Designing a minibinder for glutathione S-transferase omega-like 2

The target is glutathione S-transferase omega-like 2, a eukaryotic protein. Its binding site is largely helical, with a hydrophobic surface adjoining a polar region rich in arginine, lysine, histidine and tyrosine.

Target sequence: MSKLVEHVSKKPVPDHQKNIIFEVTAEDQTEEDVEVPYVMSDTDSPGWRFVTSDEKLPGENTIPDPLHPEFTHLRDIYFSNDPDYTGRFTVPVLFDKKTNRIVSNESAEIIRMLYYEFDDILPEQYKKVDLFPSALRNDIDTSNEWIYNDVNNGVYKSGFATTQEAYEKAVTTLFSSLDKIEAHLSKQQSVSKYFFGNTVTEADIRLFTTIIRFDPVYVQHFKCNLRDIRSGFPAIHRWVRGLYWDIDAFRSTTDFEHIKKHYTKSHKQINQFAITPLGPVPDILPKEEEVPAAKAS

Starting binder, 86 residues: GDRMDDDEFDFFSALSSSSVDDDDDDEDDYEEFLLKLIVFFDDAQEDAKFPDDNNDDEELLELERESFRKFRLLLRQFFDRIDRLR

All structures and changes in binding described here are predictions, not measurements.

At the start, the binder's second helix lays Leu34, Ile38, Val39 and Phe41 across a target surface that includes Ile111, Leu114, Tyr115 and Ile205. Further along, binder Asp42, Asp43, Glu46 and Asp47 form salt bridges with target Arg206 or Arg213. The third helix adds contacts around target His262, Phe118 and Tyr126. Each design is made from, and compared with, the best so far, called the baseline. Mutations always refer to the binder.

The first design carries L34M/E46G/L60M/R65T, and the predicted result for binding is a large loss. In the baseline, binder Glu46 pairs with target Arg206 and hydrogen bonds to target Tyr218, while binder Leu34, Leu60 and Arg65 rest against target Leu114, His262 and Tyr38, respectively. The mutant cannot be placed reliably on the target, so its contacts are unknown. Glycine may destabilize the second helix, but no single mutation can be blamed. The baseline stands.

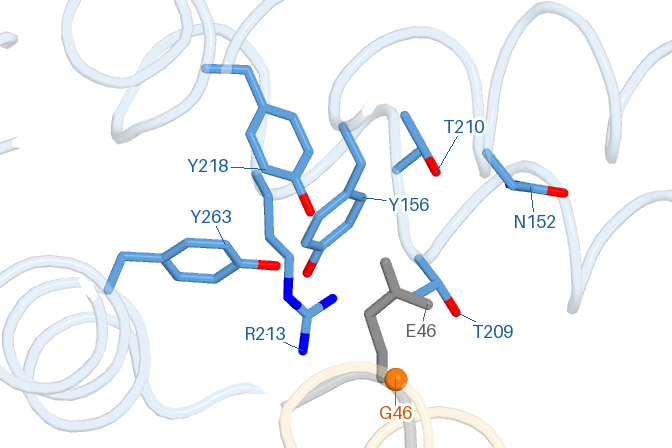
E46G is shown with target Tyr156, Arg213 and Tyr218, with the old side chain in gray, the new residue in orange and the target's residues in blue. Only one of the repeated predictions is pictured each time, with dashes for its possible hydrogen bonds; the description keeps to bonds found in a majority of the models.

The E27D design looks, in the model, like neither a better nor a worse binder than the baseline. This loop residue lies against target Tyr126 both before and after the mutation. Aspartate keeps the charge and is one methylene shorter, a difference the loop seems to absorb. The mutation is not kept.

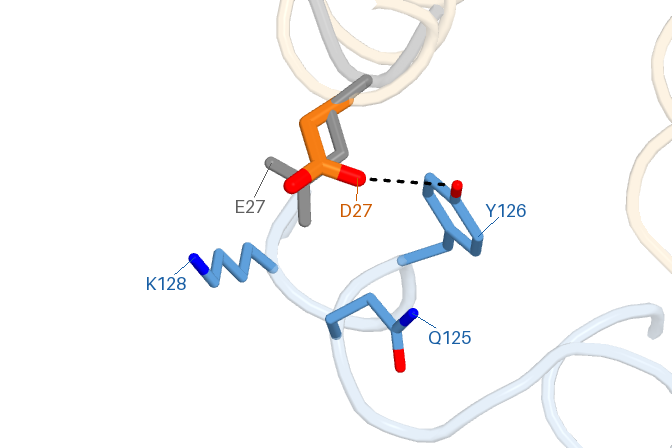
E27D is shown with target Gln125, Tyr126 and Lys128.

The combination M4Q/F40Y/D53S/L85Q lowers the predicted affinity. Binder Tyr40 meets target Thr253 as phenylalanine does, and binder Gln85 adds a hydrogen bond to its neighbor, target Tyr126. Loop positions 4 and 53 have at most glancing contact in either design. The binder shifts, however, separating its Gln45 from target Ser107 and breaking the hydrogen bond from its Lys49 to the backbone of target Asn152. These losses may outweigh the new bond, and the set is discarded.

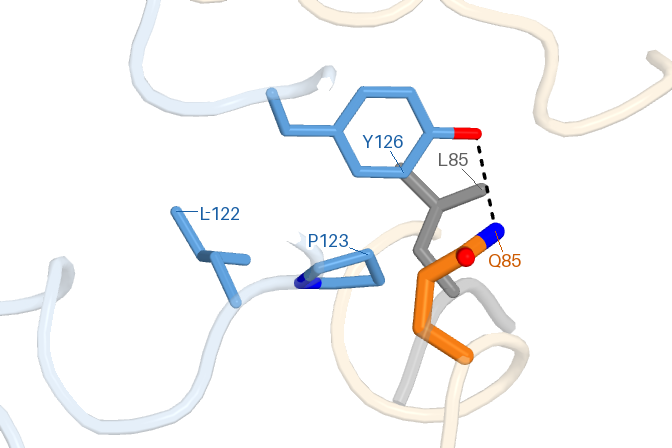
L85Q is shown with target Leu122, Pro123 and Tyr126.

After D43K, the computed affinity for the target is about the same. Binder Asp43, in the second helix, forms a salt bridge with target Arg213. Lysine puts a like charge there instead, while lying against target Arg213 and Thr253. Either the new packing offsets the repulsion, or the salt bridge contributes little. The baseline keeps aspartate.

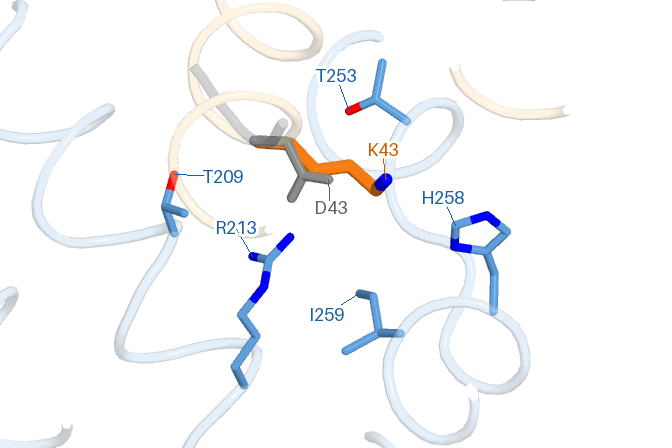
D43K is shown with target Thr209, Arg213 and Thr253.

Following R86S, the modelled complex shows improved binding. The binder's C-terminal residue touches target Ile121 as either arginine or serine, so the contacts do not explain the gain. A small, uncharged side chain may sit more easily beside this hydrophobic residue as the binder shifts. The design becomes the baseline.

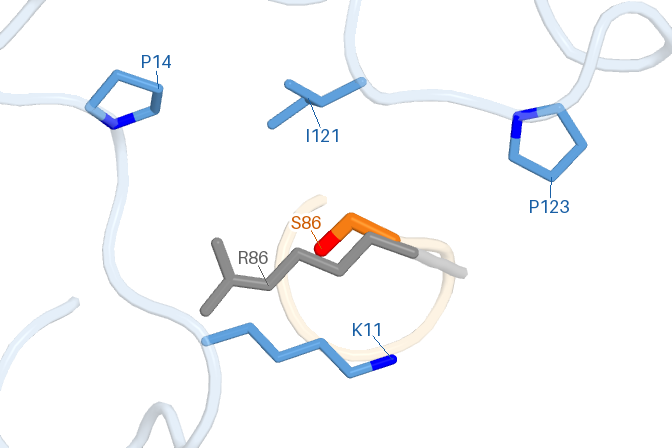
R86S is shown with target Ile121 and Pro123.

Modelling suggests that, upon L34M/L37F/E46Y/D47E, the binder loses affinity. All four lie in the second helix. Binder Met34 keeps the leucine's contacts, and Phe37 reaches target Leu114. Binder Tyr46 gives up the hydrogen bond to target Tyr218, while Glu47 trades the salt bridge with target Arg213 for contacts with target His258 and His262. The salt bridge from binder Lys36 to target Asp248 also disappears. The larger side chains may displace the helix, though their effects cannot be separated. None is carried forward.

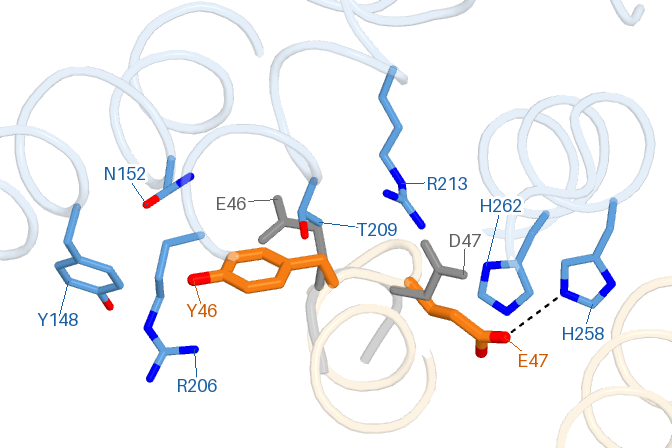
E46Y/D47E is shown with target Asn152, Thr209, Arg213, His258 and His262.

For L85M, the binding prediction is a loss. Near the end of the third helix, methionine keeps the leucine's contact with target Tyr126 and adds target Leu122, but neighboring binder Ser86 leaves target Ile121. Branched leucine may seat this end of the helix better than flexible methionine, even though it touches fewer residues. Leu85 stays.

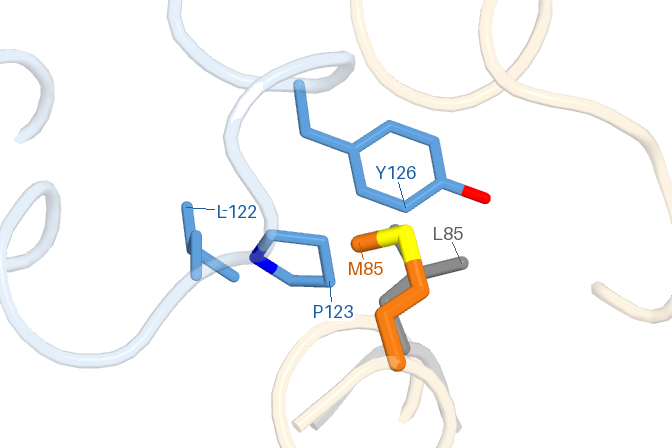
L85M is shown with target Leu122, Pro123 and Tyr126.

The D53P design is predicted to be a better binder than the baseline. Aspartate at this loop position has no stable partner, whereas proline nestles against target Gly47 and Trp48. Proline rings often pack well on aromatic side chains, and proline also restricts the backbone, so either effect could contribute. Binder Gln45 also gains contact with target Pro92. D53P joins R86S in the baseline.

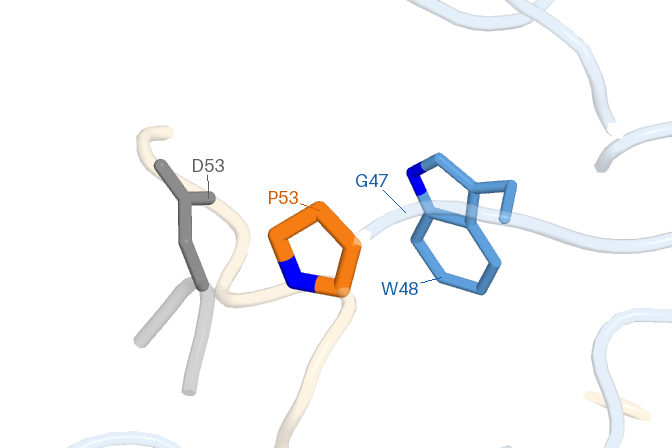
D53P is shown with target Gly47 and Trp48, with the old binder superimposed on the new pose.

The mutation F40V lowers this binder's expected affinity. Both side chains reach target Thr253 from the second helix, but with valine the binder shifts, and its Asp47 and Asp57 lose their packing against target His262 and Lys265, respectively. Valine offers less surface, and its beta-branched shape suits a helix poorly, which may account for the loss. Phe40 is retained.

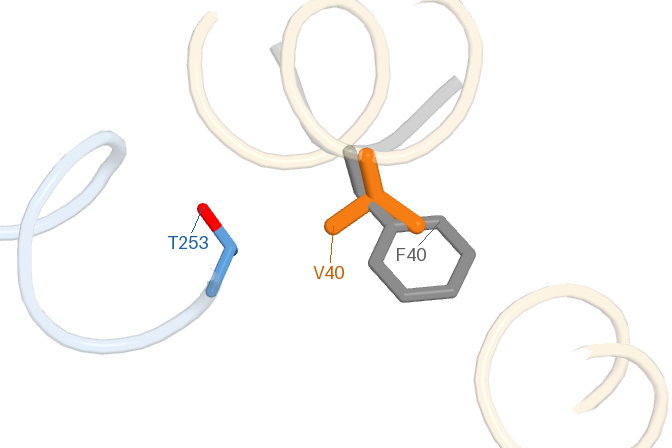
F40V is shown with target Thr253.

After Q45F/P53S/F68I/F79L, the predicted affinity is lower. Binder position 45 still meets target Pro92, but Ser53 loses the proline's contacts with target Gly47 and Trp48. In the third helix, position 68 moves from target Val36 to Lys18, and Leu79 no longer holds the phenylalanine's contacts with target Phe22 and Phe118. Removing the helpful proline and the aromatic packing are both plausible causes, although this design isolates neither. The baseline is unchanged.

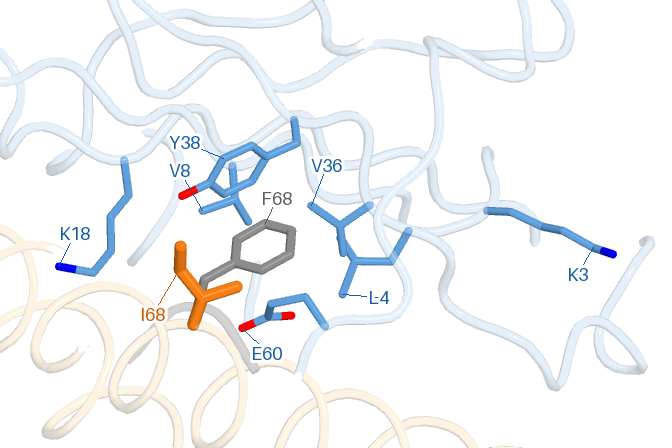
F68I is shown with target Lys18, Val36 and Tyr38.

Following F9L, the complex shows essentially unchanged binding in the model. Neither side chain makes lasting contact with the target from this binder loop, which probably explains why the exchange matters little. It is not adopted.

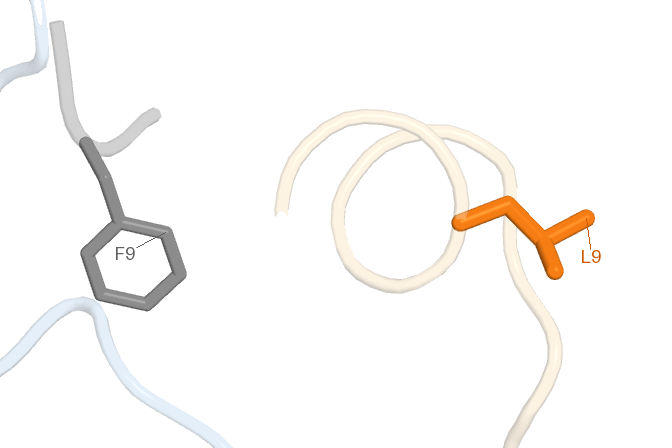
F9L is shown with the old binder superimposed on the new pose and no target residue near enough to draw.

Modelling suggests that, with L35V/D43E/E46A/L61A, the binder roughly retains its affinity. Binder Val35 keeps target Ala249 but loses Leu131, and binder position 61 remains out of contact. Binder Glu43 preserves the salt bridge to target Arg213 and adds a hydrogen bond to target Thr254. Binder Ala46 loses the contacts with target Thr209, Arg213 and Tyr218, keeping only a backbone hydrogen bond with target Tyr156. The well-connected Glu46 side chain thus appears replaceable here, perhaps because Glu43 compensates. The baseline stands.

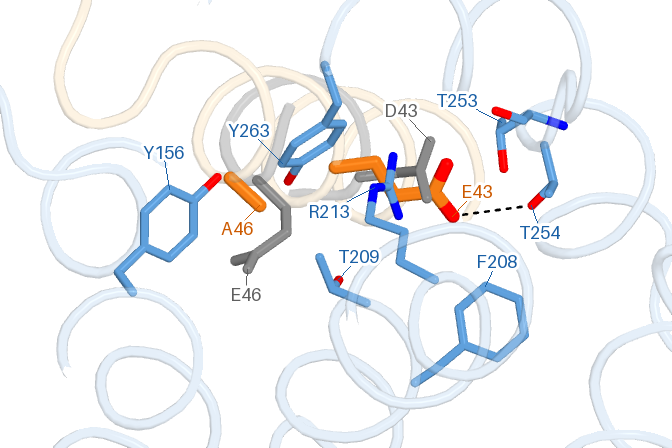
D43E/E46A is shown with target Tyr156, Thr209, Arg213 and Thr254.

For D56P, the binding prediction is no appreciable change. Neither aspartate nor proline engages the target from this loop position. Elsewhere, gains and losses may cancel: binder Glu46, for example, pairs with target Arg206 but loses its hydrogen bond with target Tyr156. The contrast with D53P suggests that a proline's value depends on where it sits. Asp56 stays.

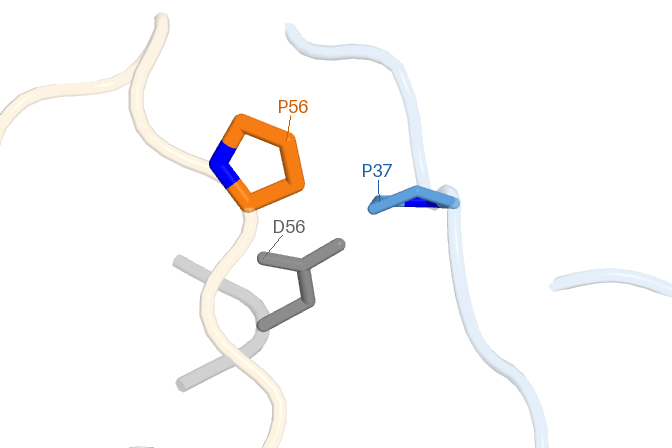
D56P is shown with target Pro37, with the old binder superimposed on the new pose.

The D42M/D43N/P51V/R76E design looks, by prediction, like a better binder than the baseline. Binder Met42 gives up the salt bridge with target Arg206 but stays against target Ile111 and Ile205, where a nonpolar side chain may be easier to bury than a carboxylate. Binder Asn43 replaces the salt bridge to target Arg213 with a hydrogen bond and keeps the backbone one. In the loop, Val51 loses the proline's contact with target Trp48, and in the third helix, Glu76 has no stable partner. Binder Asp47 and Lys49 gain backbone hydrogen bonds with target His262 and His267, respectively. The credit belongs to the set as a whole, and all four are kept.

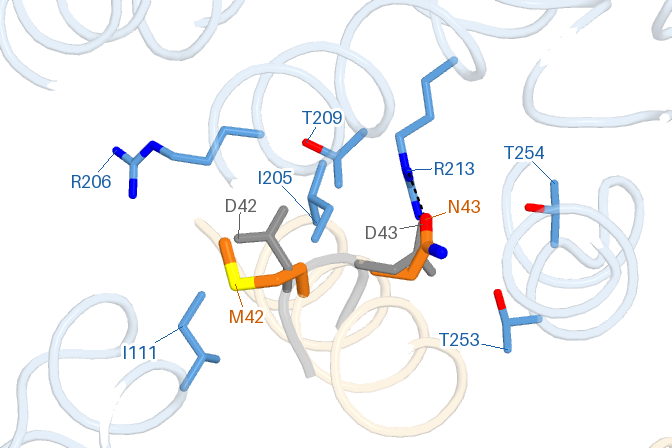
D42M/D43N is shown with target Ile111, Ile205, Arg206 and Arg213.

The best design therefore carries D42M/D43N/P51V/D53P/R76E/R86S. It is predicted to bind far better than the starting binder, and its interface is modelled with confidence.

Final sequence: GDRMDDDEFDFFSALSSSSVDDDDDDEDDYEEFLLKLIVFFMNAQEDAKFVDPNNDDEELLELERESFRKFRLLLEQFFDRIDRLS

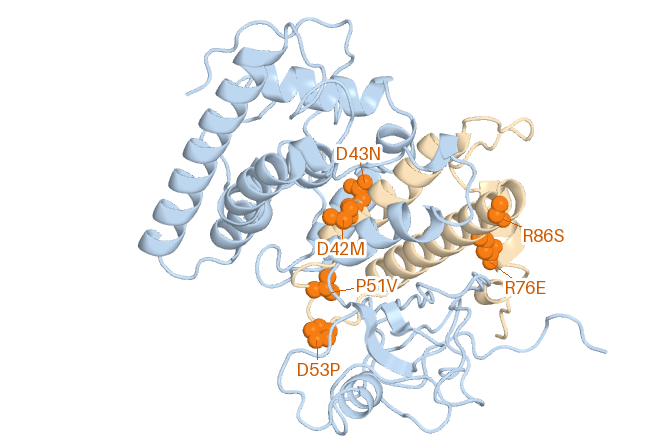
The whole final complex is shown with the target in pale blue, the binder in pale orange and the side chains that differ from the start as orange spheres.

For this target, the predictions favor a hydrophobic face on the binder's second helix. Leu34, Leu35, Ile38, Val39, Phe41 and Met42 cover the surface around target Ile111, Tyr115, Leu131 and Ile205, with binder Phe40 against target Thr253. The third helix extends this packing with Phe78, Phe79 and Ile82 on target Phe118, and Leu85 on target Tyr126. The clearest individual gains come from proline at binder position 53 and serine at 86.

In the polar region, the favored design places binder Asn43, Glu46 and Asp47 around target Arg213, and pairs binder Lys36 with target Asp248 and binder Glu59 with target Lys261 and Lys265. Not every salt bridge appears necessary: binder position 43 tolerates several polar side chains, and the best design is uncharged at both 42 and 43. The predictions argue against valine at binder position 40 and methionine at 85. Less certainly, because these changes appear only in combinations, they also discourage glycine or tyrosine at 46 and the removal of the aromatic rings at 68 and 79.